Reshaping an antibody interface on a Nudix hydrolase domain

The surface covered by this antibody Fv lay across strands, loops and a stretch of helix on a Nudix hydrolase domain-containing protein from Actinomycetes. It mixed charged side chains with prolines and other nonpolar groups. Every structure and every effect on binding described here came from computation, and none from experiment.

Target sequence: MPTPEFILALRDMIGVHPLWLPGVKAVVTDDGGRLLLVRRADNGRWTVPAGIVEPGEEPAMTAVREVQEETGVIVRVSHLAGVGTTAPVVYPNGDHAQYLDVVMACEYVSGEARVNDDENLEVRWFESDALPELPPLHRRAIEWALDPHARAHFVPEPAGDDH

Starting antibody: VH: QVQLQESGPGLVKPSETLSLTCAVSGYIFNSDDDWGWIRQPPGKGLEWIGSIYYDGEAKYNPSLKSRVTISVDTSKNQFSLKLSSVTAADTAVYYCAGDFAFQPPEYNWGQGTLVTVSS VL: QSVLTQPPSVSAAPGQKVTISCSGSSSFSDKYWISWYQQLPGTAPKRLIYDNDRRPSGIPDRFSGSKSGTSATLGITGLQTGDEADYYCGTSSSSGIRVFGGGTKLEIK

Backbone model:
């Protein structure tokens, strides 16, 4: 969950200039169909586990690593749920980024869910029909991962055409 | 500090379209942000009108859905409300509000603007 | 017509405790988290409670929330004259649809 060293090196070179980065969201379900969510320390919001793909890492490896780092839970990836992008984001420190948003559907294997890093206040299993309020792209990630056809989603055209 | 400010005509004629803009300062739109409109008729309670996300996905109060459009202009850091075919029942204070992904979940409100529907 | 029902008013003396109820239909309550808002006269509402029982930064702990089944409750202890306001419950859910209760006027005698 900490900022990867390669990002720190890039920021030393380019400052706050926009970075285009590969991001992964991990939608973790257990045998009962509950979802694993983390509550972020920086804003108090519930989200799915997520992180940046590091050099040399496949997105499925990122999903497994981030879930373990954030929650202590061991998972396996069942399928690619979908691919999209985020809008540009400006962090409080002024950094600009935008992400390729790769969503992996993951299944629980072992471990007790707990806060396992400094970046989260809580970790909890939620019933799929009683989720807390989630940011829109985390809600999208869950909808994609829970699609009973288990096929990858994509965004074929921009939403709406009269903004 | 994040600030929201409503703007638009304070008087609208019956059957015309009510149009408001919310300008956001101190914050740059994020794809996970929720930007919404709420209204309050004089002496009455709060009514959620609808919300929009950065990617243009909107959700609307079912009772208003046929008359409402909410849109976002990311280049101006603004979002807007259009409510068509207004009547006197649409007279209210209109608030814009936001639930910002990189802020605590305060659901930040503008100060509100009164819109009167009258001939 | 509100899906969330609140009493129209409650009253209490300074220094005491009051509770304000918010009731939803049975088909509604299992899937939604409740927020509470305070609206002082002539001002925009302010969120006091989110996700049933959590306080945003800067909200004193004399404001509390709870939810059980179809019913939610805002508790206010150590009442002050500045607490005289309208209080609204509202939904907070993953669906993106929001609903407000009809509001409760708190009078401080």
């Amino acid at each position: 969950m900490p900022t990867p060293e390669f990002i720190l090196a890039l920021r030393d070179m380019i400052g706050v200039h926009p970075l285009w980065l590969p991001g992964v969201k991990a939608v973790v379900t257990d045998d009962g169909g509950r979802l694993l969510l983390v509550r972020r320390a920086d804003n108090g919001r519930w989200t799915v586990p997520a992180g940046i793909v590091e050099p040399g890492e496949e997105p499925a490896m990122t999903a497994v690593r981030e879930v373990q780092e954030e929650t202590g839970v061991i998972v396996r990836v069942s399928h690619l749920a979908g691919v999209g992008t985020t809008a540009p984001v400006v962090y409080p420190n002024g950094d600009h980024a935008q992400y390729l948003d790769v969503v992996m559907a993951c299944e629980y294997v072992s471990g007790e869910a707990r806060v396992n890093d400094d970046e989260n206040l809580e970790v909890r299993w939620f019933e799929s029909d009683a989720l807390p309020e989630l940011p829109p792209l985390h809600r999208r990630a869950i909808e994609w991962a829970l699609d009973p056809h288990a096929r990858a989603h994509f965004v074929p055209e921009p939403a709406g055409d009269d903004h | 500090q994040v600030q929201l400010q409503e703007s638009g005509p304070g008087l609208v004629k019956p059957s015309e379209t009510l149009s408001l803009t919310c300008a956001v300062s101190g914050y740059i739109f994020n794809s996970d942000d929720d930007w919404g409109w709420i209204r309050q008729p004089p002496g009455k309670g709060l009514e959620w009108i609808g919300s929009i996300y950065y990617d243009g996905e909107a959700k609307y109060n079912p009772s208003l859905k046929s008359r409402v459009t909410i849109s976002v202009d990311t280049s101006k850091n603004q979002f807007s409300l259009k409510l068509s075919s207004v009547t006197a029942a649409d007279t209210a204070v209109y608030y814009c509000a936001g639930d910002f992904a990189f802020q605590p979940p305060e659901y930040n409100w503008g100060q509100g603007t009164l819109v009167t529907v009258s001939s | 017509q509100s899906v969330l029902t609140q009493p129209p008013s409650v009253s209490a003396a300074p220094g005491q405790k009051v509770t304000i109820s918010c009731s939803g239909s049975s088909s509604f309550s299992d899937k939604y988290w409740i927020s509470w808002y305070q609206q002082l006269p002539g001002t925009a509402p302010k969120r006091l409670i989110y996700d049933n029982d959590r306080r945003p930064s800067g909200i004193p702990d004399r404001f509390s929330g709870s939810k059980s089944g179809t019913s939610a409750t805002l508790g206010i202890t150590g009442l002050q004259t500045g607490d005289e306001a309208d209080y609204y419950c509202g939904t907070s859910s993953s669906s993106g649809i929001r609903v407000f209760g009809g509001g409760t006027k708190l009078e401080i005698k």

Binder residues carry the prefix H: for the heavy chain or L: for the light chain, and target residues have no prefix. Numbering is sequential along each chain and follows no antibody scheme.

At the start, H:Ser31, H:Asp32 and H:Tyr53 covered the target from Pro135 to Leu137. H:Glu57 and H:Asp99 formed salt bridges with Arg139 and Arg45 respectively, and H:Phe102 rested against Val89 and Tyr91. Each step was made on the best design so far, called the baseline, and compared with it.

Step 1 changed H:Ala101 to Trp in CDR-H3, and predicted affinity for the target improved. Alanine had offered only a backbone hydrogen bond to Asn43. Tryptophan kept that bond, added another to Arg45, and packed against Arg40, Arg45, Thr47 and Pro135 as the pose shifted. Its broad ring probably filled space that a methyl group could not reach. This variant became the baseline.

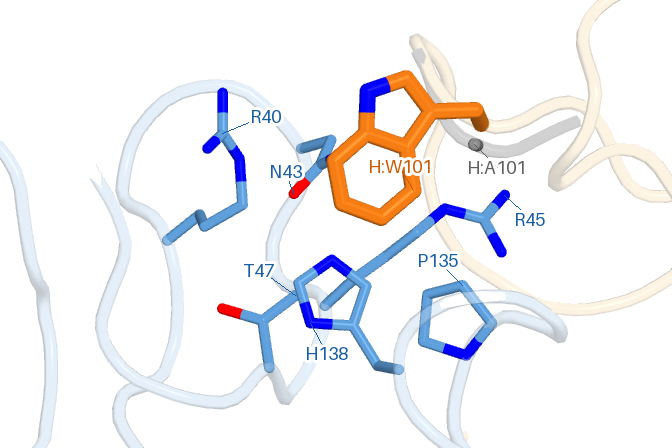
H:Ala101 to Trp, with the old side chain gray, the new one orange, and target residues including Arg40, Arg45 and Pro135 blue. The close-ups each come from a single predicted structure, whose polar contacts are dashed; the text follows the consensus of the predictions, so the two can differ.

Step 2 combined H:Glu57 to Trp, H:Asp99 to Ser, H:Phe102 to Trp and L:Asp51 to Asn, a set computed to be favorable. H:Glu57 in CDR-H2 had by then lost steady contact, whereas tryptophan lay against Glu133 and Arg139. H:Ser99 replaced the salt bridge to Arg45 with a hydrogen bond, and in the shifted pose H:Asp34 paired with that arginine. H:Trp102 exchanged Val89 and Tyr91 for Val90 while keeping Pro92, and L:Asn51 grazed Ala41 instead of Trp46. All four changes were kept, though none could be credited alone.

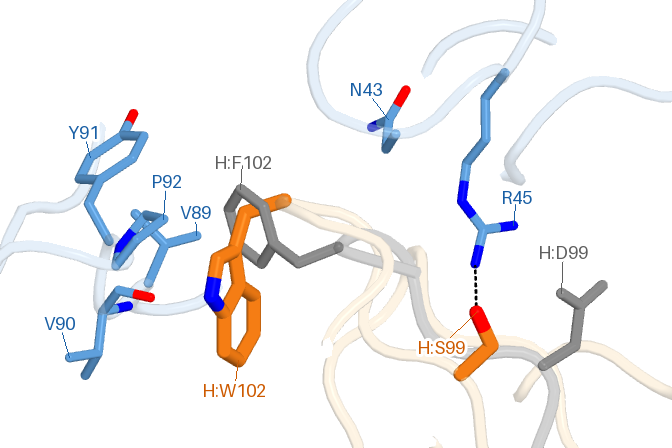
H:Phe102 to Trp and H:Asp99 to Ser, with target Asn43, Arg45 and Val89 through Pro92.

Following step 3, H:Pro104 to Ala in CDR-H3, the target was expected to be bound about as well as by the baseline. Proline had only brushed Asp42 and Asn43, and alanine made no lasting contact, so there was apparently little to lose. Proline stayed.

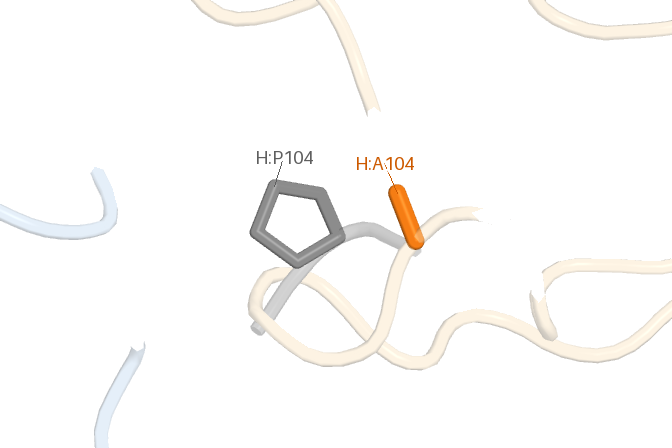
H:Pro104 to Ala, with the old binder overlaid on the new pose and no target residue near enough to draw.

Carrying H:Tyr53 to Val in step 4, the binder was predicted to bind far worse than the baseline. This CDR-H2 tyrosine had hydrogen-bonded to Glu133 and packed against Glu133, Pro135 and Pro136. With valine, the binder could not be placed reliably. A short, branched side chain presumably replaced neither the flat ring against the prolines nor the hydroxyl, and the change was discarded.

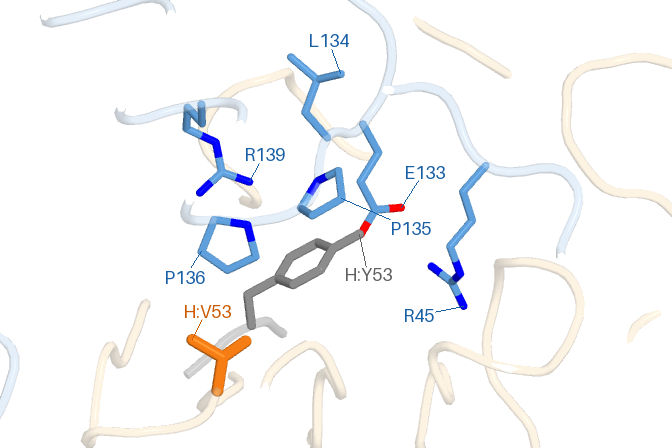
H:Tyr53 to Val, with target Arg45, Glu133 through Pro136, and Arg139.

Step 5 changed H:Pro104 to Tyr, and modelled affinity was essentially unchanged. The larger ring found no stable partner in place of proline's glancing contacts, although H:Trp101 gained packing against Arg45. With both alanine and tyrosine tolerated, this position seemed to contribute little. The baseline stood.

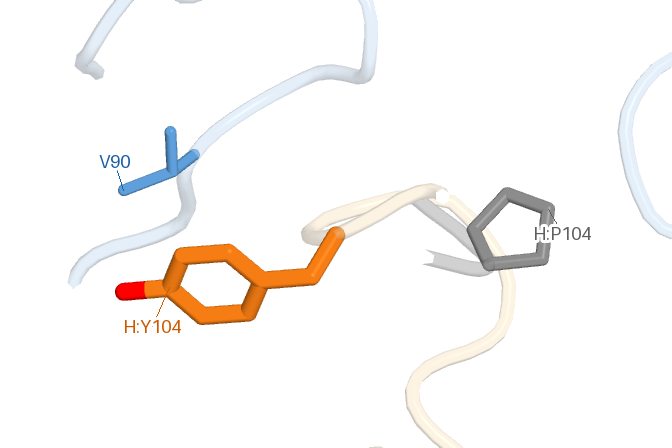
H:Pro104 to Tyr near target Val90, with the old binder overlaid on the new pose.

Step 6 paired H:Asp34 to Asn in CDR-H1 with L:Ser95 to Gly in CDR-L3, and the prediction was strongly unfavorable. The aspartate had bridged to Arg45 while sitting near the like-charged Glu133, which the serine just reached. No dependable pose emerged for the variant. Loss of the charge or a more flexible light-chain loop could have been responsible, and neither change was kept.

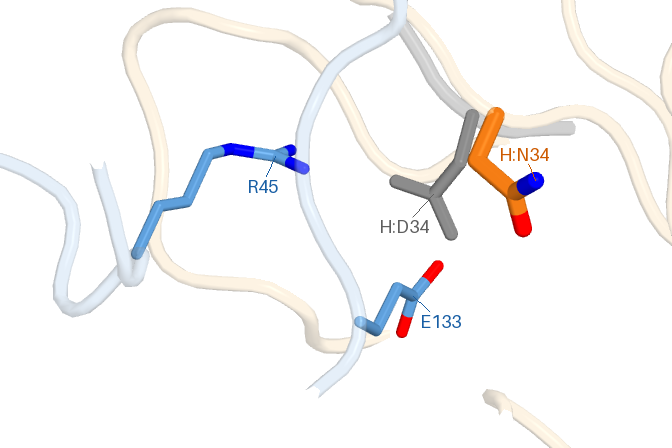
H:Asp34 to Asn, with target Arg45 and Glu133.

After step 7, H:Tyr53 to Ala, the target was expected to be bound far less well than by the baseline. Of the tyrosine's partners, alanine retained only Pro136. The pose shifted, making new contacts with Ala87 and Asp129 but breaking the salt bridges from H:Asp34 to Arg45 and from H:Asp55 to Arg139. The tyrosine, which was retained, thus appeared to help hold its neighbors against the target.

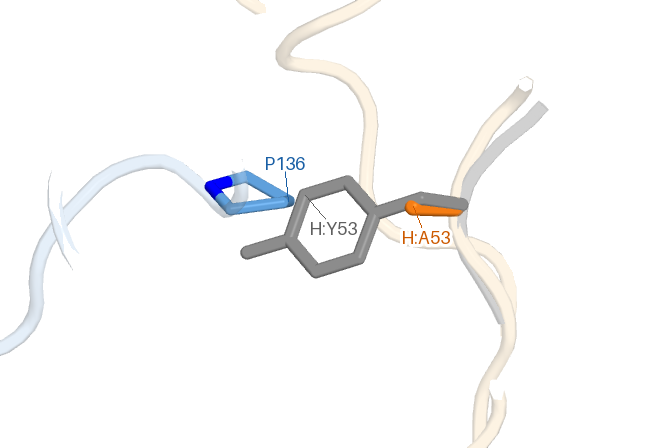
H:Tyr53 to Ala beside target Pro136, with the old binder overlaid on the new pose.

With L:Trp33 to Leu in step 8, the binder was computed to bind better than the baseline. The CDR-L1 tryptophan had merely skimmed Arg39, while leucine settled against Asn43 and Leu121. Elsewhere H:Ser31 gained packing on Leu137, though H:Asp32 left Pro135 and L:Ser94 lost its backbone bond to Glu133. The smaller nonpolar side chain probably fitted this spot more closely, and it was carried forward.

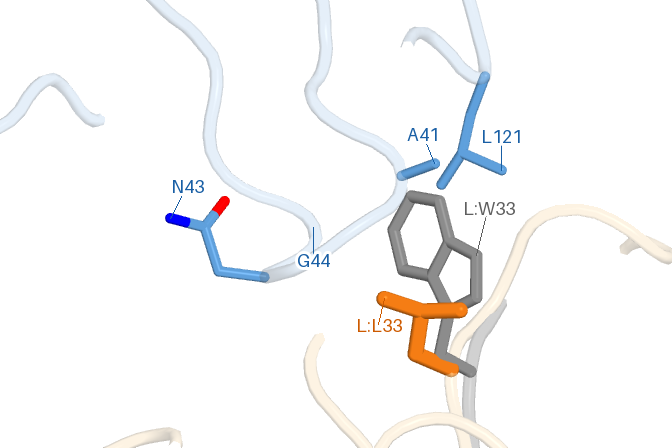
L:Trp33 to Leu among target Ala41, Asn43, Gly44 and Leu121, with the old binder overlaid on the new pose.

Step 9 changed H:Ser99 to Ala in CDR-H3 and left predicted affinity about the same. By then serine made only marginal contact with Arg45, as did alanine, suggesting that the hydroxyl was dispensable. H:Asp32 gained contacts with Pro135 and Leu137 without evident benefit. Serine remained.

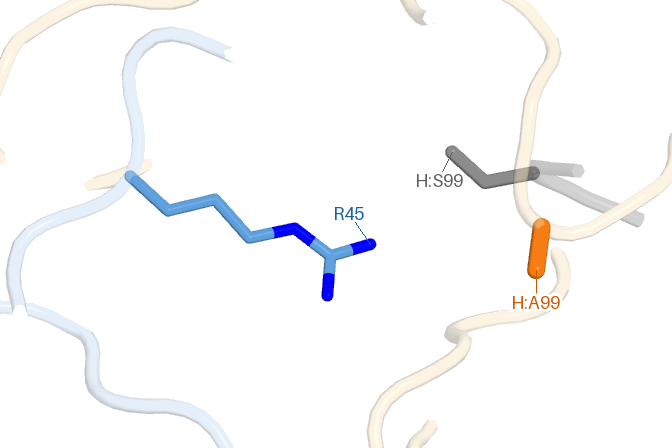
H:Ser99 to Ala beside target Arg45.

Step 10, H:Tyr53 to Arg, was modelled as strongly unfavorable. The tyrosine's contacts with Glu133, Pro135 and Pro136 gave way to an uncertain pose. Arginine could in principle pair with Glu133, but it would also bring positive charge near Arg45 and Arg139. Like valine and alanine, it lacked the phenolic ring that seemed to suit this site, and it was rejected.

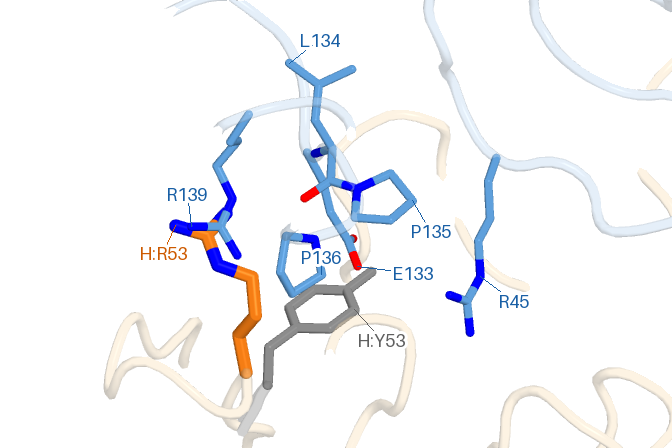
H:Tyr53 to Arg overlaid on the earlier pose, with target Arg45, Glu133 through Pro136, and Arg139.

Following step 11, H:Asp55 to His in CDR-H2, the target was predicted to be bound far more weakly than by the baseline. Aspartate had lain against Pro136 and formed a salt bridge with Arg139. The variant had no trustworthy pose, plausibly because a bulkier, mostly neutral ring could not replace that charge pair. Aspartate stayed.

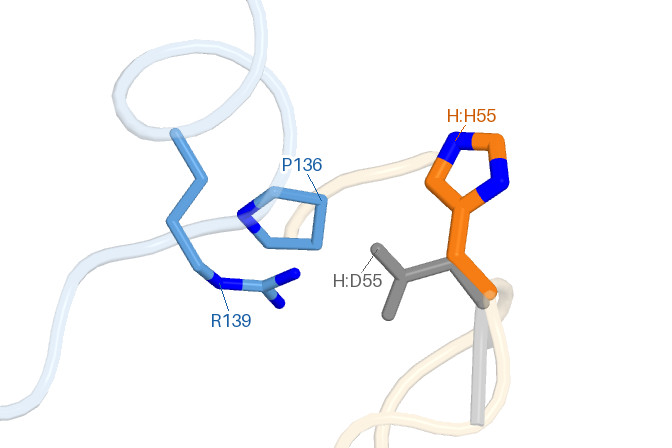
H:Asp55 to His overlaid on the earlier pose, with target Pro136 and Arg139.

Carrying H:Gln103 to Asn and H:Tyr107 to Lys in step 12, the binder was expected to bind far better than the baseline. Within CDR-H3, glutamine had scarcely reached Val90 and Tyr91, whereas the shorter asparagine packed against Tyr91. Neither H:Tyr107 nor its replacement held a steady contact. Elsewhere H:Ile28 met Pro88, H:Asp32 met Pro135 and H:Trp102 met Arg40, while losses included the salt bridge from H:Asp34 to Arg45. The loops may have seated better overall, but the contacts did not fully explain so large a gain or apportion it. Both changes entered the baseline.

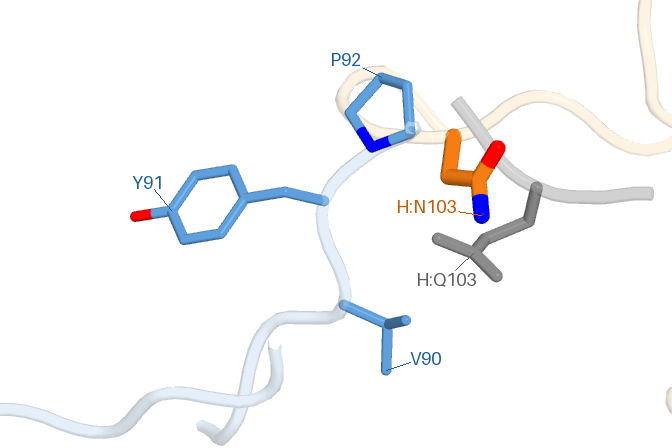
H:Gln103 to Asn, with target Val90, Tyr91 and Pro92.

Step 13 changed L:Arg98 to Asn in CDR-L3, and computed affinity fell. Arginine had formed a salt bridge with Glu133, while the short, neutral asparagine had no persistent partner. Heavy-chain contacts gained at Pro135 and Leu137 apparently did not offset this loss and others at Asp42, Gly44 and Arg45. Arginine was retained.

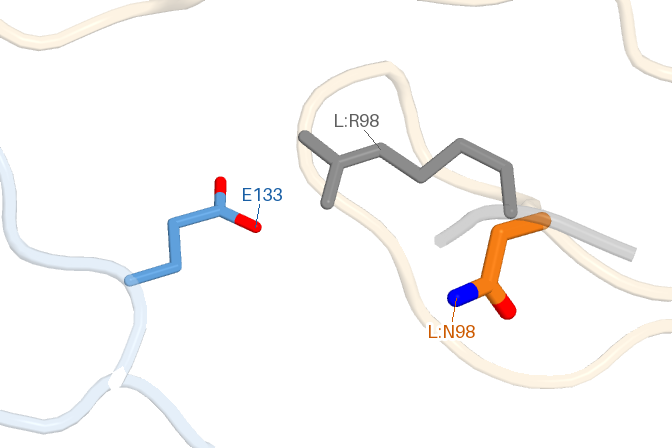
L:Arg98 to Asn, with target Glu133.

Step 14, H:Asp55 to Trp, was predicted to be strongly unfavorable. The salt bridge to Arg139 was again removed, and again the binder could not be positioned with confidence. Histidine and tryptophan together pointed to a need for negative charge, small size or both. The change was dropped.

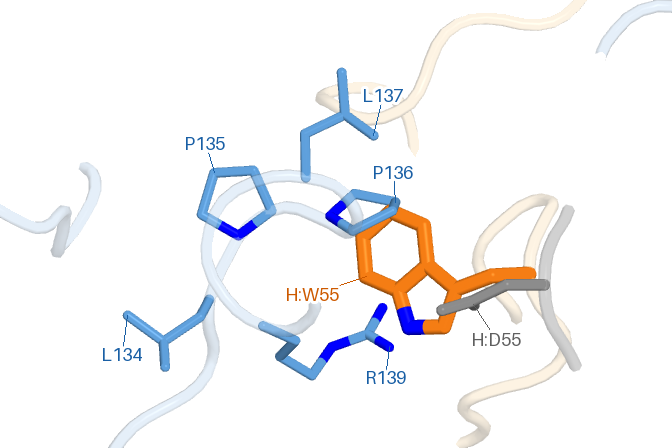
H:Asp55 to Trp overlaid on the earlier pose, with target Leu134 through Leu137 and Arg139.

After step 15, H:Asn30 to Leu with L:Leu33 to Arg, the target was expected to be bound far worse than by the baseline. In CDR-H1, asparagine and leucine alike only grazed Ala87. In CDR-L1, leucine's packing on Gly44 became faint arginine contacts with Ala41, Gly44 and Leu121, and elsewhere H:Trp102 lost Asp42. A long, charged side chain may have fitted poorly there, although its effect was not isolated. Both changes were discarded.

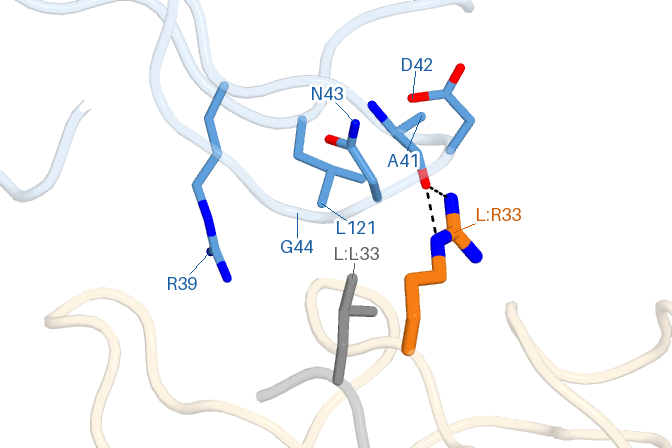
L:Leu33 to Arg, with target Arg39, Ala41 through Gly44, and Leu121.

With H:Asp32 to Tyr, H:Tyr53 to Gln, H:Asp55 to Asn and L:Arg54 to Glu in step 16, the binder was computed to bind far worse than the baseline. The original heavy-chain residues had between them engaged Arg45, Glu133, Pro135, Pro136 and Arg139, while L:Arg54 had no stable contact. No reliable pose remained. This agreed with the earlier sensitivity of H:Tyr53 and H:Asp55 without identifying a single cause, and the set was rejected.

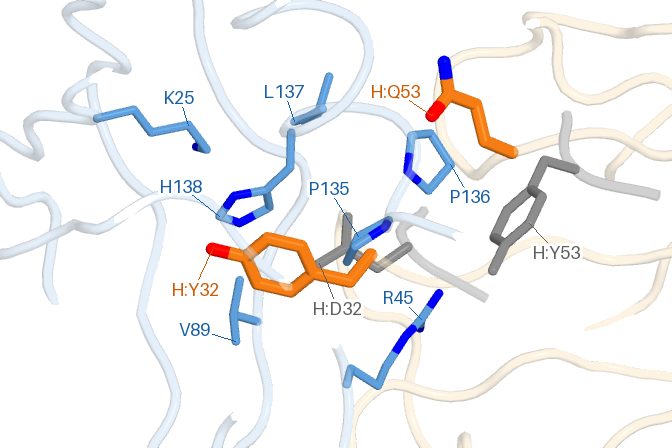
H:Asp32 to Tyr and H:Tyr53 to Gln, with target residues including Arg45, Val89, Pro135 and Pro136.

Step 17 changed H:Ser31 to Asp in CDR-H1, and predicted affinity was about unchanged. Serine had lightly touched Ala87 and Pro136. Aspartate hydrogen-bonded to the Ala87 backbone and packed against Ala87 and Leu137, but H:Ile28 lost Pro88 and H:Asp32 lost Pro135. The gains and losses seemed to cancel, and serine was kept.

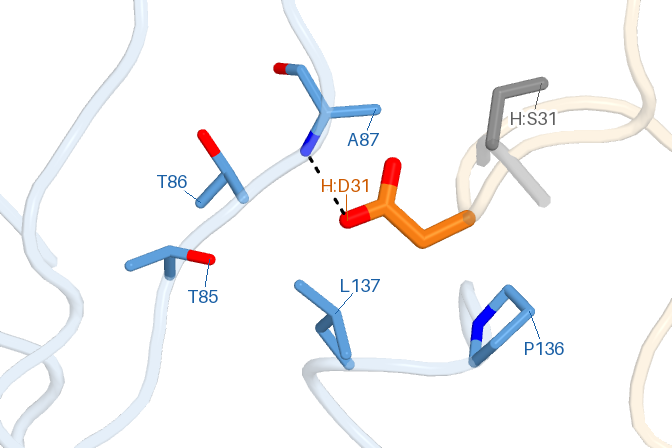
H:Ser31 to Asp, with target Thr85 through Ala87, Pro136 and Leu137.

The best design was therefore the baseline from step 12, which had a confidently modelled interface and was predicted to bind far better than the start. Its new residues were H:Trp57, H:Ser99, H:Trp101, H:Trp102, H:Asn103, H:Lys107, L:Leu33 and L:Asn51.

Final antibody: VH: QVQLQESGPGLVKPSETLSLTCAVSGYIFNSDDDWGWIRQPPGKGLEWIGSIYYDGWAKYNPSLKSRVTISVDTSKNQFSLKLSSVTAADTAVYYCAGSFWWNPPEKNWGQGTLVTVSS VL: QSVLTQPPSVSAAPGQKVTISCSGSSSFSDKYLISWYQQLPGTAPKRLIYNNDRRPSGIPDRFSGSKSGTSATLGITGLQTGDEADYYCGTSSSSGIRVFGGGTKLEIK

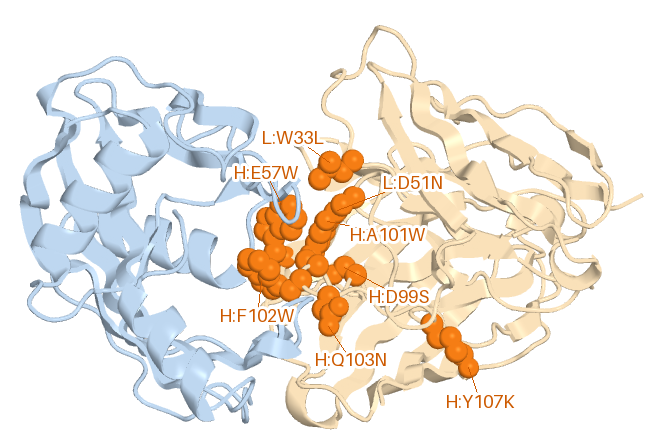
The whole final complex, with the target pale blue, the binder pale orange, and side chains that differ from the start as orange spheres.

The predictions favored a binder that held the target from Glu133 to Arg139 with CDR-H2. H:Tyr53 supplied a ring against Pro136 and hydrogen bonds to Glu133 and Arg45, while the small, acidic H:Asp55 paired with Arg139, with H:Trp57 packed alongside. Positive side chains suited Glu133, which met both L:Arg98 and the untested H:Lys59. Across the strands and loops, the predictions favored a large aromatic ring at H:Trp101 against Arg45 and a moderate nonpolar side chain at L:Leu33 against Gly44. H:Trp102 and H:Asn103 covered Tyr91, although each arrived with other changes.

The predictions argued against replacing H:Tyr53 with a small or basic residue, putting a bulky ring in place of H:Asp55, or removing the charge of L:Arg98. Less certainly, they disfavored arginine in place of L:Leu33 and the joint replacement of H:Asp34 and L:Ser95. The changes tried at H:Ser31, H:Ser99 and H:Pro104 were tolerated but offered no predicted gain.